The binder in this review, a nanobody, covers a patch of its target where the end of a helix runs through a short loop into a neighboring strand. The helix offers acidic and small polar side chains, and the loop and strand are more hydrophobic, with exposed backbone. The target is a DUF302 domain-containing protein from Gammaproteobacteria, a family named for having no assigned function when it was cataloged. The structures are models, and whether each change strengthened or weakened binding was likewise computed, never measured. Residues are numbered sequentially along each chain, so nanobody positions may differ from standard antibody schemes.

Target sequence: MYCVMTTEKTFEQACEALSITVTSIPFGVLHIHDLGATLRSKGFDFAEECRVFEVCGPGDASRVLAADMRLNMALPCRISVFTEQGQVKIGMIEPVYLLSCLTDDAAIQTVAAEVQAKLTRAIEQAAQ

Starting binder sequence: EVQLVESGGGLVQAGGSLRLSCVASGIGSSLDDAAWYRQPPGNERDWVATIVGDSTKYADSVKGRFTVSRDNAKNTLYLQMNSLEPEDTATYYCWDQRLMIWGQGTLVTVSS

This is the structural model for those sequences.
Amino acid sequence: MYCVMTTEKTFEQACEALSITVTSIPFGVLHIHDLGATLRSKGFDFAEECRVFEVCGPGDASRVLAADMRLNMALPCRISVFTEQGQVKIGMIEPVYLLSCLTDDAAIQTVAAEVQAKLTRAIEQAAQ
Amino acid sequence: EVQLVESGGGLVQAGGSLRLSCVASGIGSSLDDAAWYRQPPGNERDWVATIVGDSTKYADSVKGRFTVSRDNAKNTLYLQMNSLEPEDTATYYCWDQRLMIWGQGTLVTVSS
């Protein structure tokens, strides 16, 4: 359900590493949300770091949407870099799990598995 | 509409050098996060190098020989290729990570 890895990198180093490894699969980074900074700027006592990366493989996204346009509501994929309990982590909800909740279509499950393999590799490399 | 245009490819003998350029034009273009890829004849497109902010990373096959750089004032991405080998023969493509667009490619041929 979750793919989460711990890294010895600092939070900023992990964010930079993820941006780089996402280019190698190749995925774009559409937007980055600094959720931790946003919460603190609104006055909440939020001690952790949390940055959410919206990532997209346009070819993979095109294949999914050609099969079922409603799945746009589950896109783009999100990878988070965050801290908890003194550790820096990089993780995502597994695309296979997420899309299996929405459809039984075998062609979409195939794309989800391919995307999950690519994103898992990028997360592993960024965490090293 | 953003366009990426690669240039600087050509024929070079093994051991030689080339510098590739990728110019981004159009509203919203920046090449802040960008990469070079290459497609050898009859093969899939392979990752070569990435630049994100001031950080760079290279494929193992090109480490120490290739350098990626960016000139933000000119919206231009560069690839300096030194100590070229026949295996570096490919069409080289510029990739903008934010816009998820490719350039049209520039051919590099390295003769033995």
């Amino acid at each position: 359900m979750y793919c989460v890895m711990t890294t010895e990198k600092t939070f900023e180093q992990a964010c930079e590493a993820l941006s780089i490894t996402v280019t190698s699969i190749p995925f774009g980074v559409l937007h980055i949300h600094d959720l931790g900074a946003t919460l603190r700027s609104k006055g909440f006592d939020f001690a952790e770091e949390c940055r959410v990366f919206e990532v997209c493989g346009p070819g993979d996204a095109s294949r999914v949407l050609a099969a079922d346009m409603r799945l746009n509501m589950a896109l783009p994929c999100r990878i988070s870099v965050f801290t908890e309990q003194g550790q820096v982590k990089i993780g995502m909800i597994e695309p296979v799990y997420l899309l299996s909740c929405l459809t039984d279509d075998a062609a979409i499950q195939t794309v989800a598995a391919e995307v999950q393999a690519k994103l898992t590799r990028a997360i592993e490399q960024a965490a090293q | 509409e953003v366009q990426l245009v690669e240039s600087g490819g050509g024929l070079v003998q093994a051991g030689g050098s080339l510098r590739l350029s990728c110019v981004a034009s159009g509203i919203g273009s920046s090449l802040d996060d960008a990469a070079w890829y290459r497609q050898p004849p009859g093969n899939e497109r392979d990752w070569v190098a990435t630049i994100v902010g001031d950080s760079t990373k290279y494929a193992d096959s090109v480490k120490g020989r290739f350098t990626v750089s960016r000139d933000n004032a000119k919206n231009t991405l560069y690839l300096q290729m030194n100590s070229l080998e026949p295996e570096d023969t490919a069409t080289y493509y510029c990739w903008d990570q934010r816009l998820m667009i490719w350039g049209q490619g520039t051919l590099v041929t390295v003769s033995s």

The starting design had no reliable modelled position on the target, so its own contacts could not be described. It served as the first baseline.

## K to G at position 57

The K57G variant's predicted affinity for the target increased. Position 57 lies in the second binding loop (CDR2). With no dependable placement for the lysine, there was no earlier contact to compare. The glycine sat at the edge of the interface, making only slight contact with the target's I20. Glycine removes a long, charged side chain, and that may have eased the fit beside a hydrophobic isoleucine, though so light a contact explains little. K57G became the baseline.

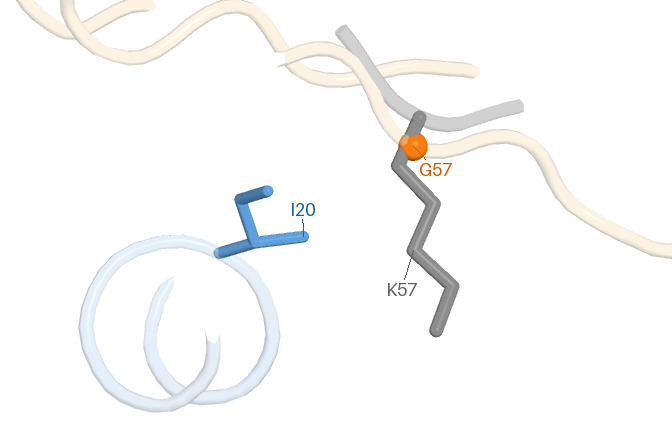
Close-up of K57G near target residue I20, with the old side chain in gray, the new one in orange and the target's residues in blue. Dashes in these pictures mark polar contacts in a single prediction; the text counts only contacts that most of the models share.

## A to R at position 35

Binding was evaluated computationally for A35R, which was predicted to hurt binding severely. Position 35 is at the end of the first binding loop (CDR1), where the baseline's small alanine lightly met the target's T23. The arginine variant had no trustworthy placement, so its new contacts are unknown. The likely problem was size and charge: arginine is far bulkier than alanine and needs room that this spot may not have. The baseline stayed as it was.

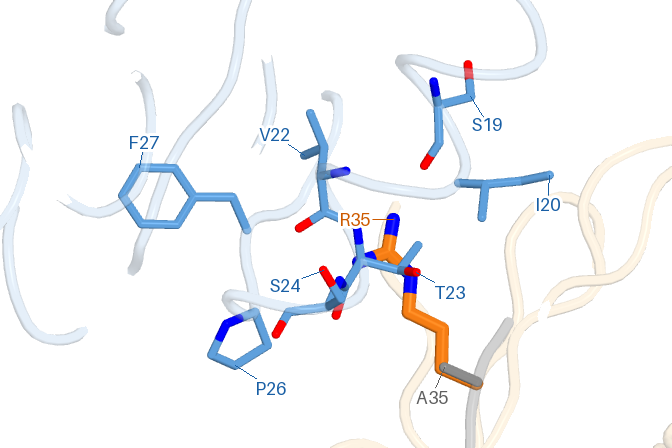
Close-up of A35R, laid onto the earlier design's pose, with target residues including T23, S24 and P26.

## Q to A at position 97

After Q97A, the binder was predicted to show a large gain in affinity over the baseline. Position 97 is in the third binding loop (CDR3), against the target's strand. The glutamine side chain had hydrogen-bonded to the backbone of S19 and F27 and rested against T23, G28 and V29, while the binder's own backbone at this position hydrogen-bonded with that of V29. Alanine kept only light contact with T23, F27, G28 and V29. On contacts alone this looks like a loss, so they do not explain the gain. A smaller side chain may have let the loop settle better, but that is an inference. Q97A joined the baseline.

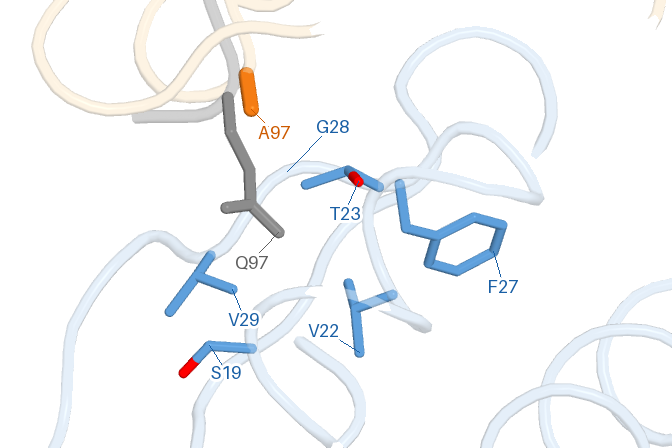
Close-up of Q97A facing target residues including S19, T23, F27 and V29.

## T to L at position 50

With T50L, binding to the target dropped sharply, per model. Threonine 50, at the start of CDR2, had lain against the target's I20 and T23 and hydrogen-bonded to T23. The leucine variant had no reliable position. Leucine's side chain cannot form a hydrogen bond, so the loss of that link to T23 is a plausible cause. The baseline kept its threonine.

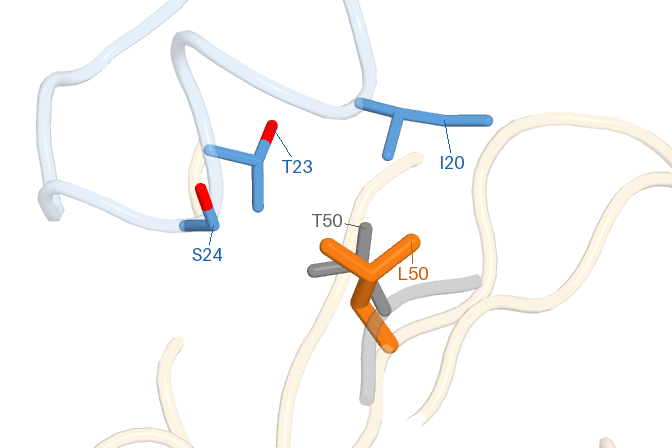
Close-up of T50L near target residues I20, T23 and S24.

## V to N at position 52, with T to V at position 56

The predicted effect of V52N and T56V on affinity was detrimental. Both positions are in CDR2. Valine 52 had rested against the target's S19, and asparagine did the same; threonine 56 had only brushed I20, and valine did no more. The contacts therefore hardly changed and do not account for the loss. Because the mutations were made together, neither can be blamed. Both were left out of the baseline.

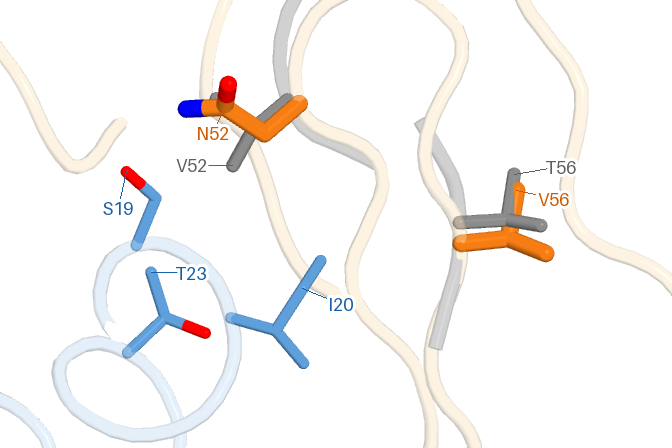
Close-up of V52N and T56V near target residues S19, I20 and T23.

## G to I at position 57

The predicted affinity of the G57I variant for the target decreased by a large margin. The baseline glycine had made slight contact with the target's I20, and isoleucine pressed against it more fully. Elsewhere, the binder's W95 gained contact with F27 and P58. All this would usually be welcome, so the contacts do not explain the result. The bulk of a branched side chain may have disturbed the loop. Glycine 57 stayed in the baseline.

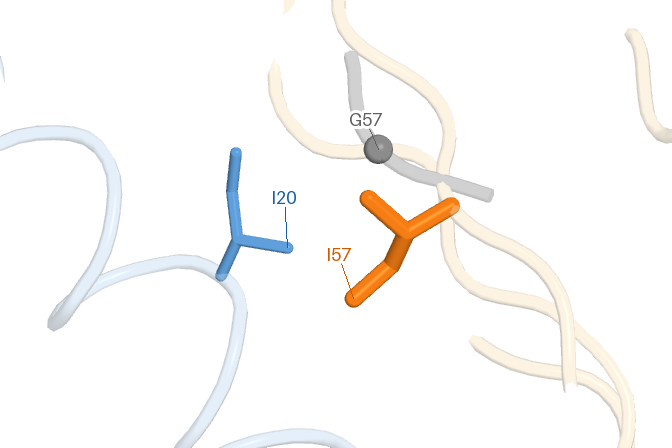
Close-up of G57I beside target residue I20.

## T to P at position 50, with W to L at position 95

Binding was evaluated computationally for T50P with W95L, a pair predicted to hurt binding severely. Threonine 50 had contacted I20 and T23, with its hydrogen bond to T23, and tryptophan 95 in CDR3 had lain against the target's P26. Neither replacement had a dependable placement. Proline's side chain, like leucine's, cannot replace threonine's hydrogen bond, which may be part of the reason. The share due to losing the large aromatic ring at 95 cannot be separated. The baseline was unchanged.

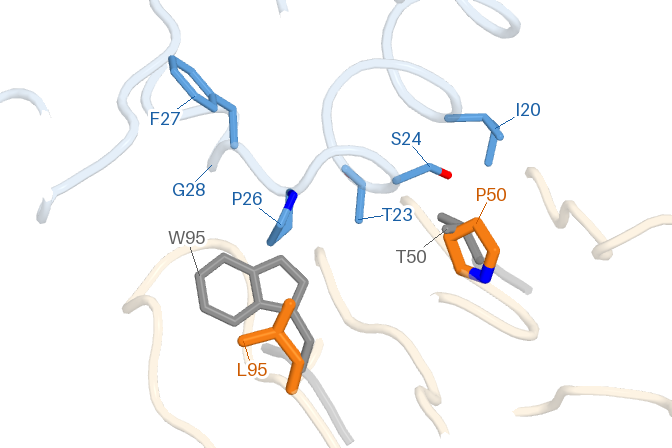
Close-up of T50P and W95L with target residues including I20, T23, P26 and F27.

## T to E at position 50

After T50E, the binder was predicted to show a large loss in affinity relative to the baseline. Threonine's contacts with the target's I20 and T23 were again what stood to be lost, and the glutamate variant had no reliable position. Glutamate can hydrogen-bond, but it is longer and negatively charged, which probably suits this small, neutral site poorly. The baseline kept threonine 50.

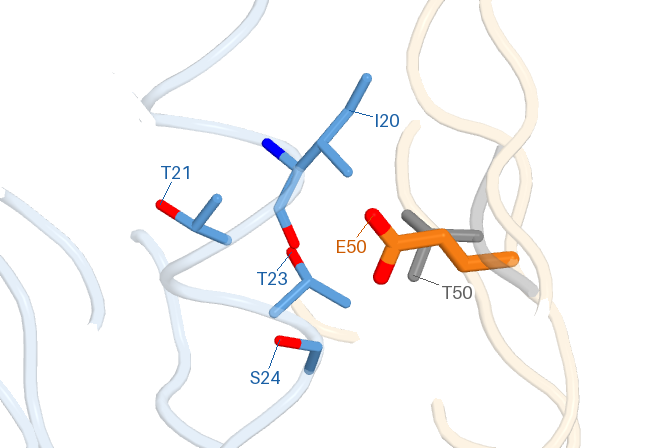
Close-up of T50E near target residues I20, T21, T23 and S24.

## T to N at position 50, with G to A at position 57

With T50N and G57A together, binding to the target dropped sharply, per model. Asparagine 50 gave up threonine's contacts with I20 and T23 and instead hydrogen-bonded to the backbone of I20. Alanine 57 touched I20 as lightly as glycine had. Elsewhere, the binder's D33 gained a hydrogen bond to T23, and A97 came into fuller contact with T23. The new polar links evidently did not compensate in the prediction, and the contacts do not show why the loss was so large. Nor can it be assigned to either mutation. The baseline stood.

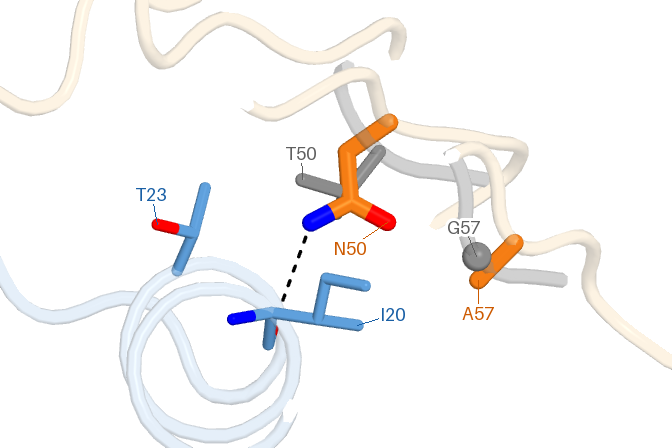
Close-up of T50N and G57A near target residues I20 and T23.

## S to R at position 55

The predicted effect of S55R on affinity was close to none. Serine 55, in CDR2, had hydrogen-bonded to the target's E16. Arginine lay against the same glutamate and formed a salt bridge with it. Opposite charges attract, but the cost of removing both groups from water may have offset the benefit. The baseline retained serine.

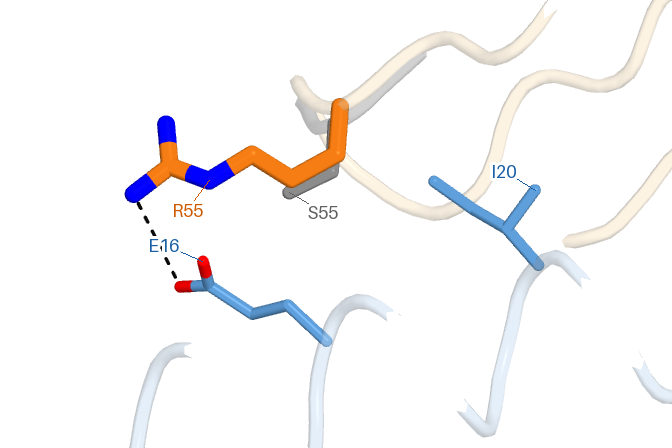
Close-up of S55R near target residues E16 and I20.

## A to Y at position 97

The predicted affinity of the A97Y variant for the target decreased by a large margin. Alanine 97 had made light contact with T23, F27, G28 and V29. The tyrosine variant had no dependable placement, so any new contacts are unknown. A large aromatic ring probably did not fit where the small alanine had. The baseline kept alanine 97.

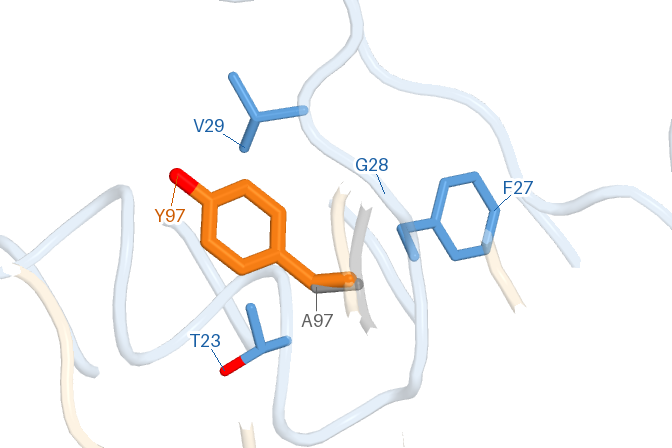
Close-up of A97Y near target residues T23, F27, G28 and V29.

## D to I at position 33, with D to S at position 54

Binding was evaluated computationally for D33I with D54S, a pair predicted to help binding. Neither aspartate, one in CDR1 and one in CDR2, had held a steady contact. Isoleucine 33 lay against the target's S19 and V29, and serine 54 lightly met E16. The binder's R98 also gained contact with V29 and a hydrogen bond to its backbone, while Y37 lost contact with S24 and W102 with P26. Isoleucine's hydrophobic contact with V29 is a reasonable source of the gain, but the two mutations were not separated. Both entered the baseline.

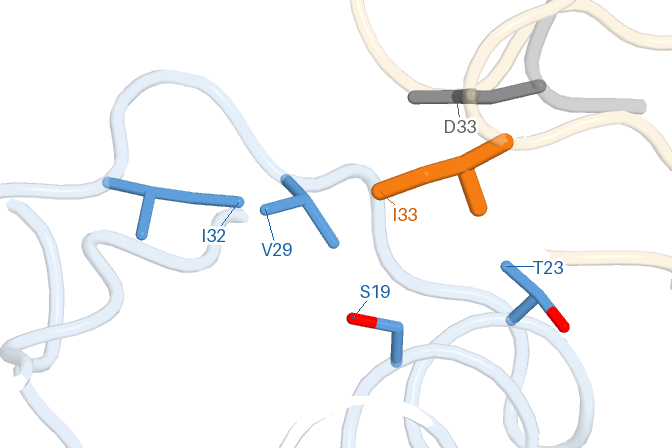
Close-up of D33I near target residues S19, T23, V29 and I32.

## S to G at position 55

After S55G, the binder was predicted to show near parity in affinity with the baseline. Serine 55 had hydrogen-bonded to E16 and rested against it. Glycine, with no side chain to do either, only skimmed E16 and I20. The serine's hydrogen bond was therefore probably worth little overall, perhaps because water could satisfy the same groups. The baseline still carried serine.

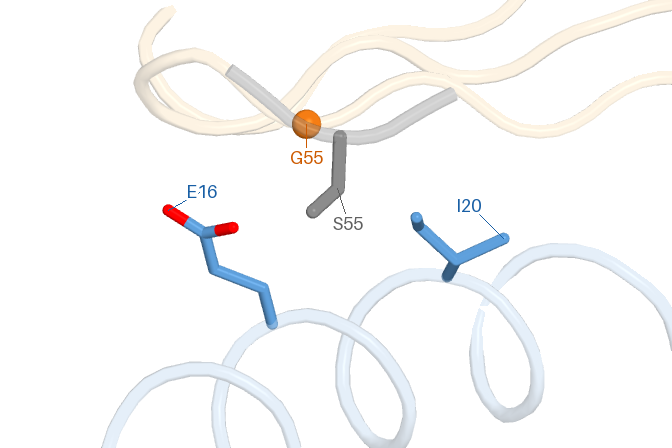
Close-up of S55G near target residues E16 and I20.

## G to K at position 53, with L to R at position 99

With G53K and L99R, binding to the target rose, per model. Glycine 53, in CDR2, had only grazed E16. Lysine 53 formed a salt bridge with the target's E12 and lay along E16, though it also sat near the like-charged R51. Position 99, in CDR3, had no steady target contact before or after, while the neighboring R98 gained contact with I32. The attraction between lysine and the acidic helix is the likeliest reason, but the contribution of L99R remains unknown. Both mutations joined the baseline.

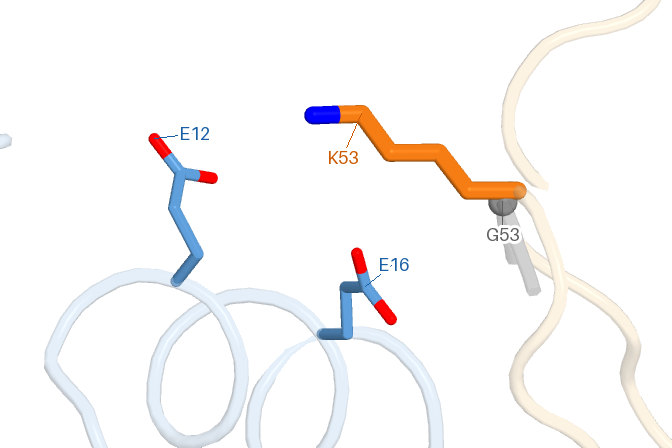
Close-up of G53K near target residues E12 and E16.

## G to K at position 57

The predicted effect of G57K on affinity was strongly detrimental. Glycine 57 had lightly touched I20, and lysine lay more fully against it. Y37 gained a hydrogen bond to the backbone of S24, while R98 lost its contact with I32. The added contact at I20 did not translate into a better prediction; a long, charged side chain is a poor match for isoleucine, which may be why. The baseline kept glycine.

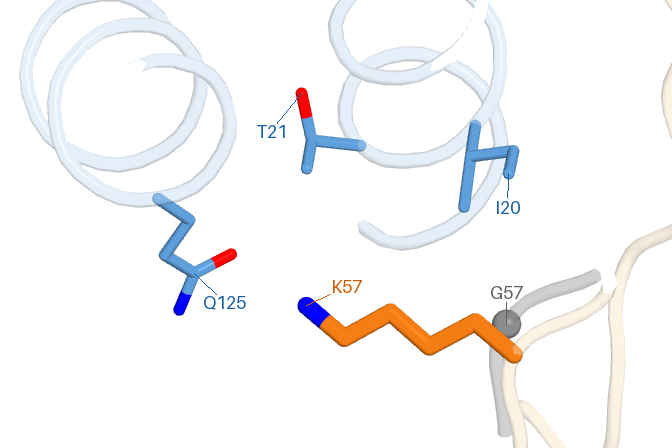
Close-up of G57K near target residues I20, T21 and Q125.

## S to L at position 55

The predicted affinity of the S55L variant for the target decreased. Serine 55's hydrogen bond to E16 was lost; leucine rested against E16 and I20 instead. Placing a hydrophobic side chain beside a charged glutamate is the probable drawback, since the contact with I20 did not make up for it. Serine 55 remained.

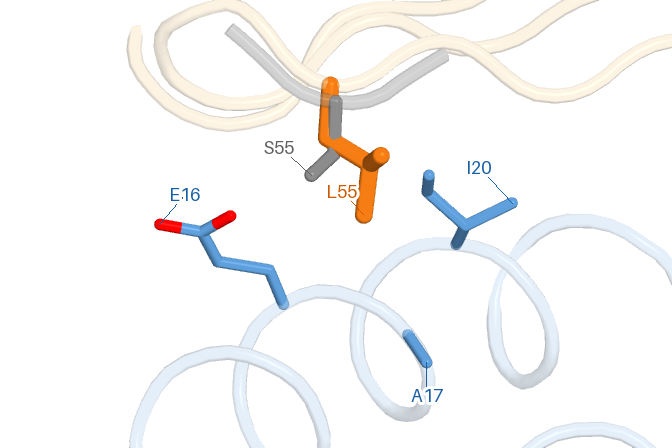
Close-up of S55L near target residues E16, A17 and I20.

## The resulting design

The best design was the baseline carrying K57G, Q97A, D33I, D54S, G53K and L99R. It was predicted to bind far better than the starting design, with a confidently modelled interface.

Final binder sequence: EVQLVESGGGLVQAGGSLRLSCVASGIGSSLDIAAWYRQPPGNERDWVATIVKSSTGYADSVKGRFTVSRDNAKNTLYLQMNSLEPEDTATYYCWDARRMIWGQGTLVTVSS

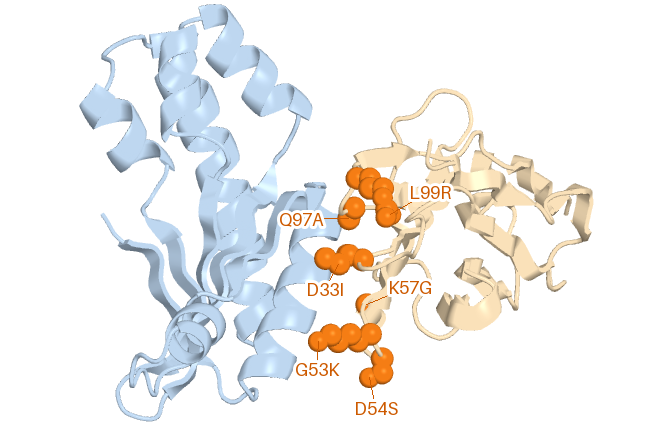
The whole final complex, with the target in pale blue, the binder in pale orange and the side chains that differ from the start as orange spheres.

## What this target wants from a binder

The predictions favor a small, hydrogen-bonding threonine at position 50, against the target's I20 and T23. Leucine and glutamate each fared much worse there, as did proline and asparagine in paired changes. Position 97 favors alanine: both glutamine and tyrosine were predicted to be far weaker, so bulk is best avoided. Position 35 also favors alanine over arginine. At 57, glycine was preferred to lysine and isoleucine, even though both larger side chains reached I20 more fully.

Toward the acidic helix, a positive charge at 53 appears useful for meeting E12 and E16, though it was tested only alongside L99R. Position 55 is tolerant: serine, arginine and glycine came out about equal, while leucine was worse. At 33, a hydrophobic side chain against S19 and V29 looks favorable, with the doubt that D54S came with it.

In the final model, W95, R98 and M100 cover the loop and strand. M100 reaches G28, L30, C56 and P58, and R98 holds the V29 backbone and touches I32. Neither M100 nor R98 was varied, and W95 was changed only in a pair, so keeping them is a sensible default rather than a tested rule. The broader lesson is that more contact did not reliably mean a better prediction; small, well-matched side chains near I20 and the strand often did better than larger ones.